The target is a protein from the Pseudomonas syringae group annotated as containing an antitoxin Xre/MbcA/ParS-like toxin-binding domain, and the sequence used may be only one domain of it. The site is a mostly helical surface, with nonpolar side chains lying among charged ones.

Target sequence: MVASERVDRVAIIASHALRVLETPERAGKWLITRNTALGGHTPLHLCDTAIGSAQVHQALEACVRT

Starting nanobody (VHH): QVQLVESGGGVVQPGRSLRLSCAASGSIGGIVVMGWYRQAPGKQRELVASITRRGTVINYADSVKGRFTISRDNSKNTMYLQMNSLKPEDTAVYYCYAIKIGEYDEYPGGRPSYWGQGTQVTVSS

Folding the sequences together gives this model.
């Protein structure tokens, strides 16, 4: 159950990243790259929790505004 | 590691339908998103549709909304793109893609994305 929930969160974040970053290569790379705005964690690591996933969604929306 | 093979392309008249298939094989665990891109001559590759592994999120380009439907059959590890009401503007090479995340995400392995070799769709009278 817990592993399934994480995979679902990752899938949703990956879909969001794909929309924002436009290519699968950019989306995938972003997911595994440490991000200062995310406290030095990778977006993928933050998907361990629902709260972390919400932070990742917010970071992606900030990319759109710039 | 992951092989994606497209099929179902062809030449059709405007207003007709085609169904594209993308069969995934190899180490397919960890695929979280699949979808379709297309590239017309002289244009950049553009996203057509995407679907999450459980089908919980589906996205379409505005130009295909209402005409194209993406779906998955997980028992066959196959994704489909049903293309109805085809227009000459839909003429392109259609590529299947997948985003894969490693089983041990703290040790990301391999490349995160995979592409098929493409299938040609031509809509002309």
């Amino acid at each position: 159950m817990v592993a399934s929930e994480r995979v679902d969160r990752v899938a949703i974040i990956a879909s969001h990243a794909l929309r924002v970053l436009e290519t699968p290569e950019r989306a995938g790379k972003w997911l595994i790259t440490r991000n200062t705005a995310l406290g030095g964690h990778t977006p993928l690591h933050l998907c361990d929790t629902a709260i972390g996933s919400a932070q990742v969604h917010q970071a992606l929306e900030a990319c759109v505004r710039t | 590691q992951v092989q994606l093979v497209e099929s179902g392309g062809g030449v059709v008249q405007p207003g007709r339908s085609l169904r594209l298939s993308c069969a995934a094989s190899g180490s397919i665990g960890g695929i979280v998103v699949m979808g379709w891109y297309r590239q017309a001559p002289g244009k950049q590759r553009e996203l057509v549709a995407s679907i999450t592994r459980r089908g919980t999120v589906i996205n379409y380009a505005d130009s295909v909304k209402g005409r194209f439907t993406i779906s998955r059959d997980n028992s066959k590890n196959t994704m489909y793109l049903q293309m109805n009401s085809l227009k000459p503007e839909d003429t392109a090479v259609y590529y299947c893609y997948a985003i894969k995340i490693g089983e041990y995400d703290e040790y990301p392995g391999g490349r995160p994305s995979y592409w098929g070799q493409g299938t040609q769709v031509t809509v002309s009278s």

Numbering is sequential along each chain, with no antibody scheme, and all substitutions are in the binder. Every structure and effect described here was computed, and none was measured.

In the starting design, which was the first lead, CDR1 lay against target V10, A11, A14 and S15, and CDR2 ran from target V7 and D8 to R19. CDR3 and the framework gathered around target P24.

The first design, R54Y+T56K, was predicted to be neutral. Binder Y54 gave up the arginine's salt bridge to target D8 and rested against target V7, while binder K56 formed a new bridge to D8. Moving the positive charge may simply have replaced what was lost. The starting design remained the lead.

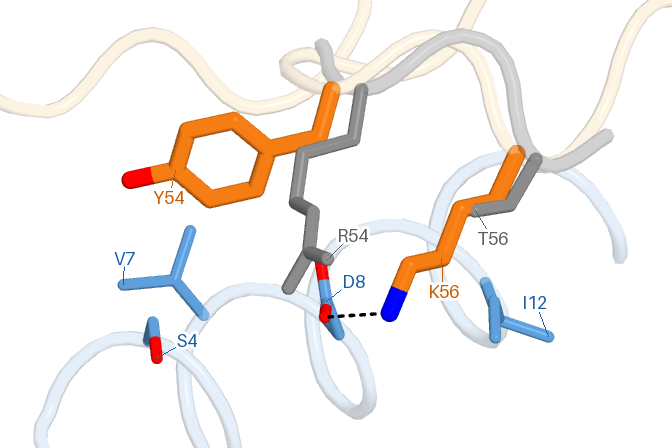
R54Y+T56K near target V7 and D8, with old side chains gray, new ones orange and target residues blue, as in all close-ups. The close-ups each come from a single predicted structure, whose polar contacts are dashed; the text counts only contacts that most of the models share.

For P112T+S113A, the predicted effect was positive. Binder T112 met target G28 as the proline had, and binder A113 kept the contact with target P24 while adding E25. A methyl group may suit this close approach better than a hydroxyl, although the substitutions were not separated. Both were carried forward.

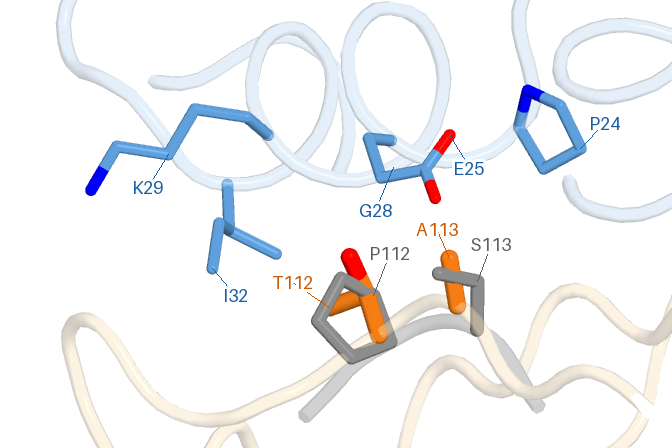
P112T+S113A beside target P24, E25 and G28.

R53V+V57D was superior to the current lead by the score. Binder V53 only grazed target V7, where the arginine had made firm contact. Binder D57 exchanged a nonpolar contact with target I12 for a hydrogen bond to target S15 and a salt bridge to target R19, which plausibly outweighed the lost packing. This became the lead.

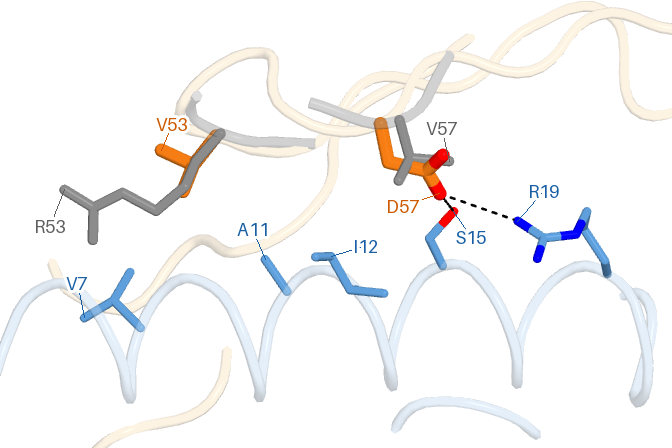
R53V+V57D with target V7, I12, S15 and R19.

Y97W+I99Y was predicted to be strongly deleterious and was dropped. Binder W97 still covered target L18 and P24, but binder Y99 left them for target A14, G28 and L31. Nearby contacts shifted, with binder I101 losing target L31 and binder A113 losing target E25. Enlarging both residues may have crowded a closely fitted patch.

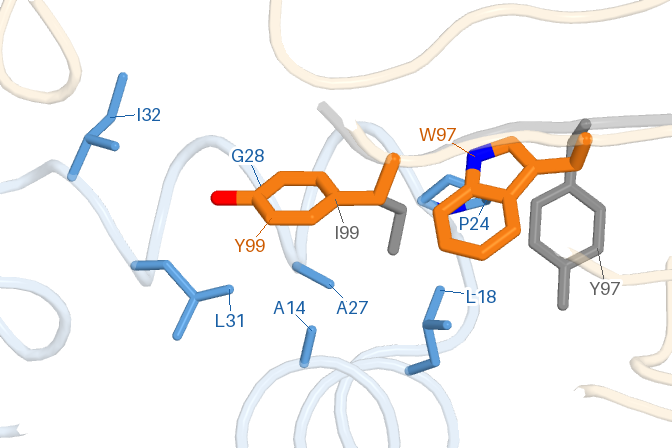
Y97W+I99Y among target A14, L18, P24, G28 and L31.

T52I+Y97F+E103D made no appreciable predicted difference, and the lead stood. Binder I52 stayed on target A11 and binder F97 on target L18 and P24, suggesting that the tyrosine hydroxyl was dispensable. The shorter binder D103 lost the glutamate's salt bridge to target R6, while binder I101 gained contact with target V10.

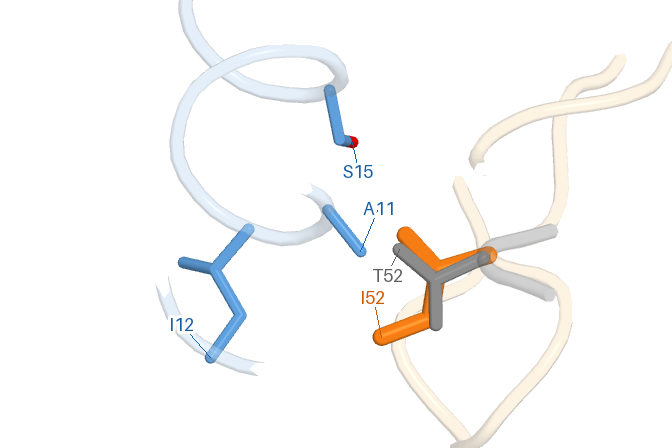
T52I near target A11, I12 and S15.

The predicted effect of V32M+T56Q+Y97E was strongly negative, and the design was discarded. It could not be placed reliably on the target, so its contacts are unknown. Putting a carboxylate where binder Y97 had covered nonpolar target L18 and P24 is a plausible cause, but a longer side chain at binder 32, beside target A11, could also have interfered.

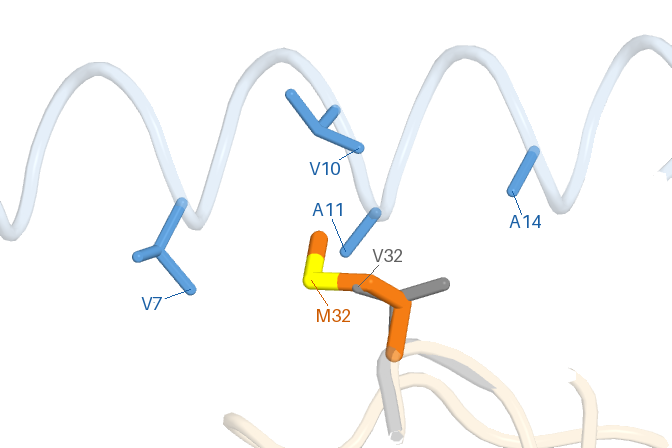
V32M, laid onto the earlier design's pose, near target V10 and A11.

R54H+T56H scored level with the current lead and was not kept. Binder H54 replaced the salt bridge to target D8 with a hydrogen bond and also lay against target V7, while binder H56 only brushed D8. A polar partner for this aspartate may therefore suffice without a full charge.

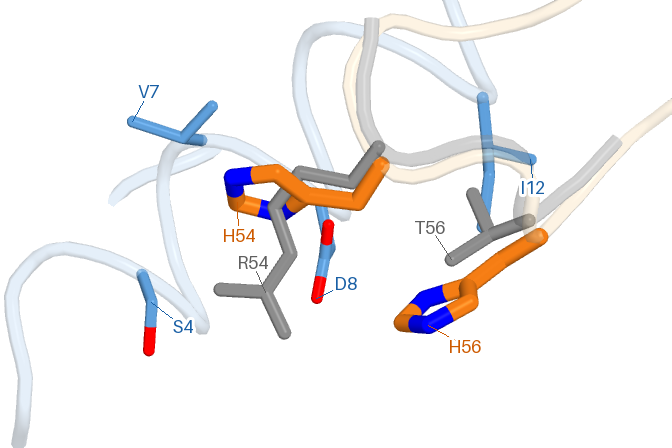
R54H+T56H beside target V7 and D8.

V33L+Y104G+D105M was predicted to be beneficial. Binder L33 kept target A14 and S15 and extended to L18. Binder M105 reached target R6, V7 and V10, where the aspartate had had no lasting contact, and binder 104 stayed off the interface. The added nonpolar contact probably helped, even though binder D57 lost its bridge to target R19. All three substitutions entered the lead.

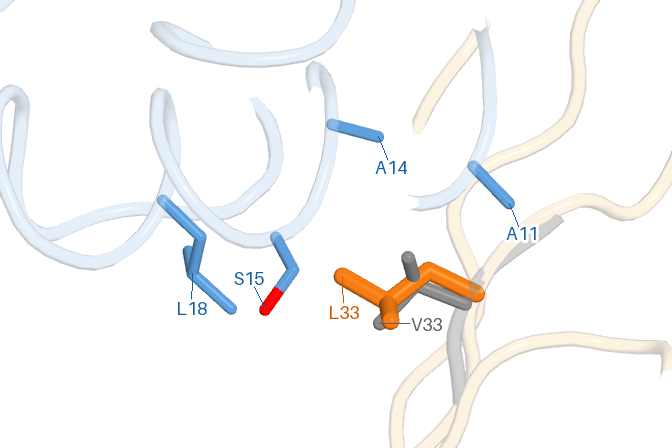
V33L against target A14, S15 and L18.

N59W+M105V+T112D was far inferior by the score, leaving the lead unchanged. Binder W59 stayed against target R19 but lost the asparagine's hydrogen bond to target S15. Binder V105 left target R6, V7 and V10 and merely skimmed target I32 and L44. Binder D112 came away from target G28, perhaps because a charged group fits poorly against that exposed stretch of helix backbone. Any of these losses could have contributed.

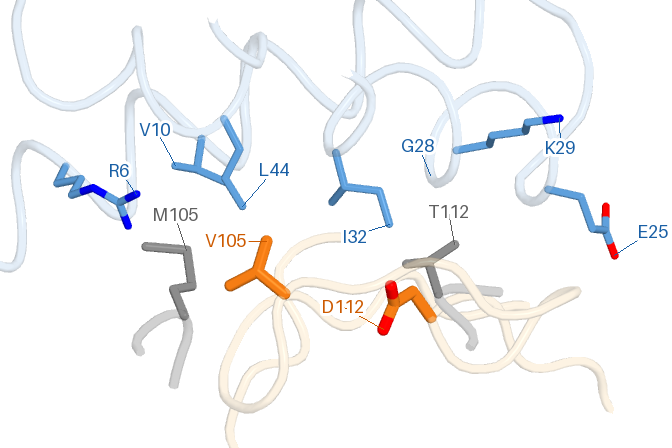
M105V+T112D with target R6, V10, G28, I32 and L44.

With G109D+G110E, the predicted effect was negligible. Both binder glycines had been at the fringe of target I32. Binder D109 remained there and binder E110 made no persistent contact, so the new charges apparently found no partner. The pair was not retained.

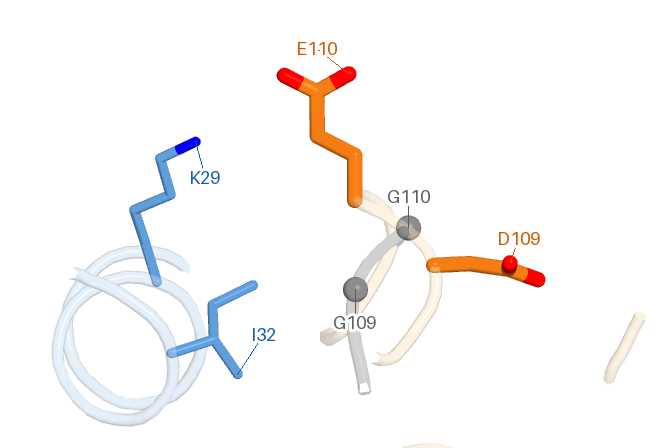
G109D+G110E near target K29 and I32.

D57M+N59K+G109D had a positive predicted effect and became the lead. Binder M57 lay against target I12, the hydrogen bonds from binder 57 and 59 to target S15 disappeared, and binder D109 had no stable contact. Binder K59 sat against target R19 despite their like charges. These local changes do not readily explain the gain. It may have arisen elsewhere, as binder R54 added target V7, binder T56 settled against target D8, and binder E103 formed a hydrogen bond to target H45.

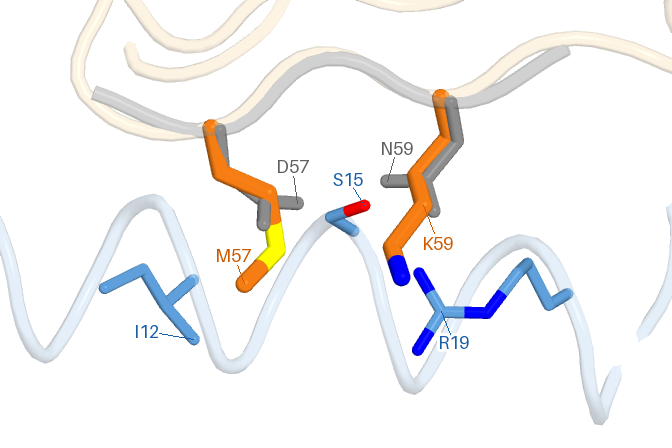
D57M+N59K beside target I12, S15 and R19.

R54L+G102W was inferior to the current lead by the score and was set aside. Binder L54 preserved contact with target S4, V7 and D8 but could not form the salt bridge, and a new hydrogen bond from binder T56 to D8 did not rescue the design. Binder W102 lost the glycine's slight contact with target L44. Binder I101, E103 and T112 lost target V10, H45 and I32, respectively, suggesting that CDR3 had shifted.

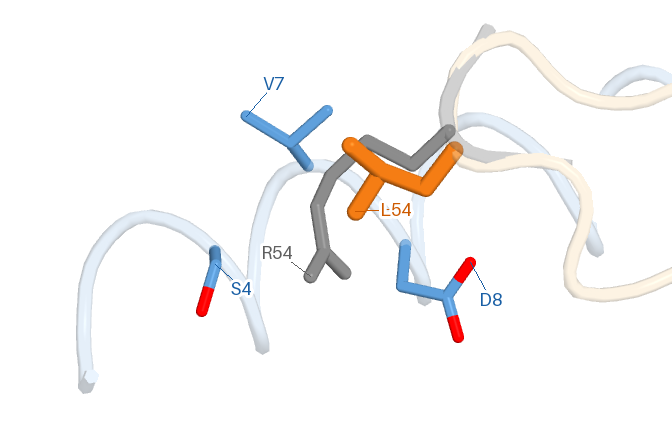
R54L with target S4, V7 and D8.

For R54D+K59V+I101V, the prediction was strongly deleterious, so none was kept. Binder D54 put a negative charge beside target D8, turning an attraction into a likely repulsion. Binder V101 held target L31 and I32 but traded V10 for L44, and binder E103 lost target H45. Binder V59 removed the like-charge pairing with target R19, yet any benefit was evidently outweighed.

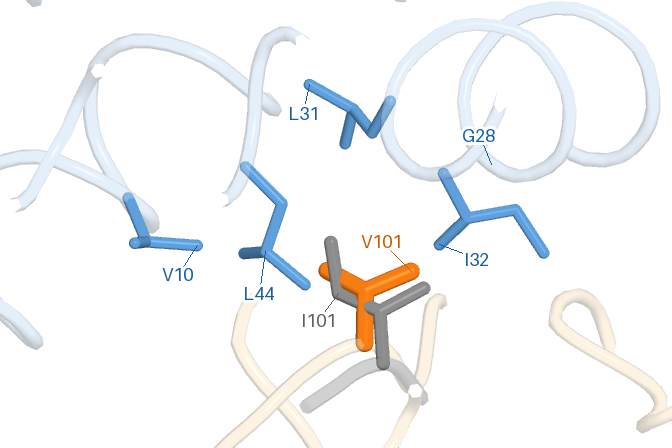
I101V among target V10, L31, I32 and L44.

V32F+T56Y+G102V had a negative predicted effect and was not adopted. Binder F32 added target V7 to its contacts with V10 and A11, but binder Y56 only grazed target D8, and binder V102 made no lasting contact. CDR3 again lost its contacts from binder I101 to target V10, E103 to H45 and T112 to I32. Glycine at binder 102 may allow a loop conformation that larger residues disfavor.

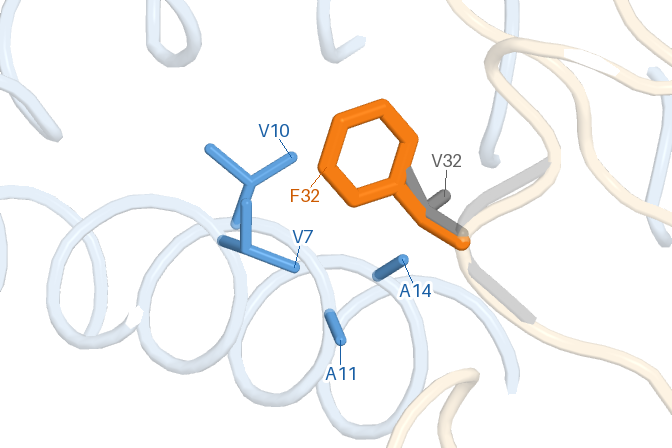
V32F beside target V7, V10 and A11.

R54M+G102W+Y107L was predicted to be deleterious, and the lead was retained. Binder M54 touched only target D8, without a salt bridge, although binder T56 gained a hydrogen bond there. Binder L107 lost the tyrosine's contact with target I32, binder W102 found no partner, and the contacts of binder I101 with target V10 and binder E103 with target H45 disappeared. Because G102W had also accompanied R54L, neither design isolated the cost of removing the arginine.

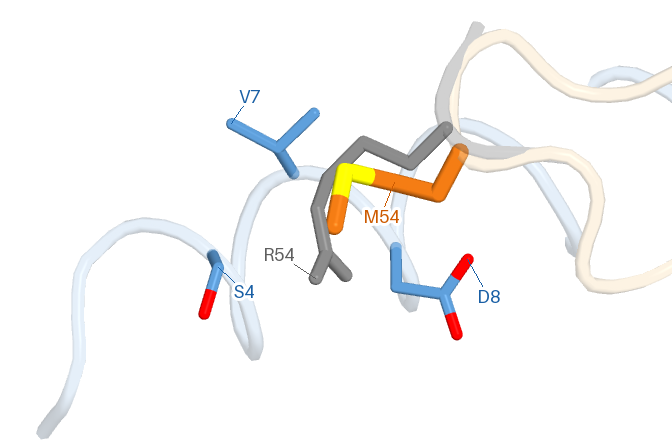
R54M near target S4, V7 and D8.

By the score, Y97M+E103N+A113I was much inferior, and it was dropped. Binder M97 and I113 both kept target P24 but lost target L18 and E25, respectively, and binder N103 no longer reached target H45. The hydrogen bond from binder Y37 to the backbone of target E22 also went, and CDR2 loosened around target V7 and D8. Replacing a flat ring and enlarging the alanine may have altered how the whole binder sat.

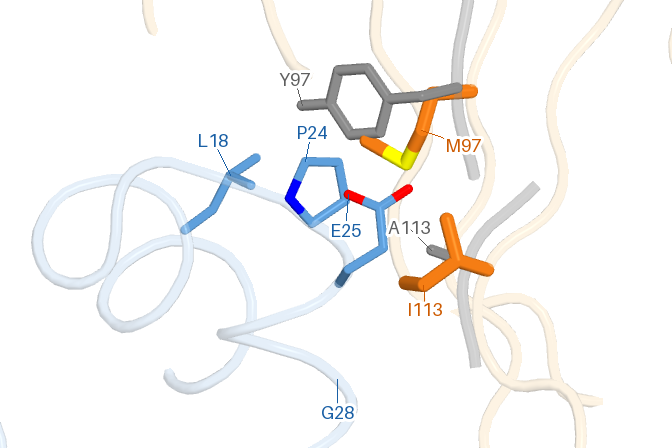
Y97M+A113I around target L18, P24 and E25.

Y107T+T112S produced a large negative predicted effect and was not kept. Both smaller side chains lost target I32, although binder S112 still met target G28. Binder I101 lost target V10 and binder E103 lost target H45 as well. Covering I32 may thus help to hold the rest of CDR3 in place.

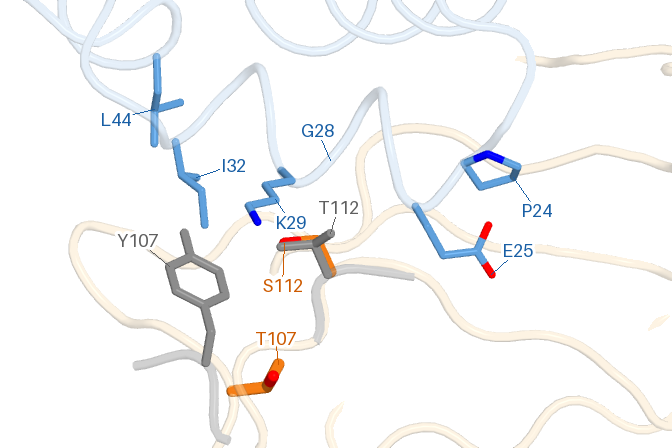
Y107T+T112S near target G28 and I32.

The best design overall was the lead produced by D57M+N59K+G109D. It was far superior to the start by the score, and its interface was predicted with confidence. Relative to the start, it carried V33L+R53V+V57M+N59K+Y104G+D105M+G109D+P112T+S113A.

Final sequence: QVQLVESGGGVVQPGRSLRLSCAASGSIGGIVLMGWYRQAPGKQRELVASITVRGTMIKYADSVKGRFTISRDNSKNTMYLQMNSLKPEDTAVYYCYAIKIGEGMEYPDGRTAYWGQGTQVTVSS

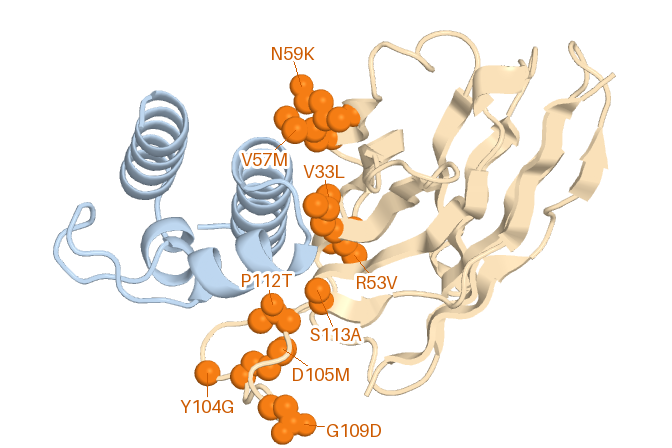
The whole final complex, with the target pale blue, the binder pale orange and the side chains that differ from the start shown as orange spheres.

The predictions favor a binder that covers this target's nonpolar surface closely, although combined substitutions leave each residue's share uncertain. Around target L18 and P24, they favor tyrosine or phenylalanine at binder 97, isoleucine at 99 and a small residue at 113, alongside framework Y37 and W115, which hydrogen-bond to the target E22 backbone and to E25. Aliphatic side chains at binder 32, 33 and 57 suit the helix face from target V10 to L18. Binder I101, Y107 and T112 together cover target I32, with T112 also meeting G28.

At the edges, the predictions favor arginine or another polar partner for target D8 from CDR2, and glutamate at binder 103 to reach target H45, with glycine kept at 102. Pairing a charge with target R19 appeared optional. The changes to avoid, each seen only alongside others, are an acid facing target D8 or G28, a non-aromatic residue at binder 97, extra bulk at both 97 and 99, a side chain at 102, and smaller residues that uncover target I32.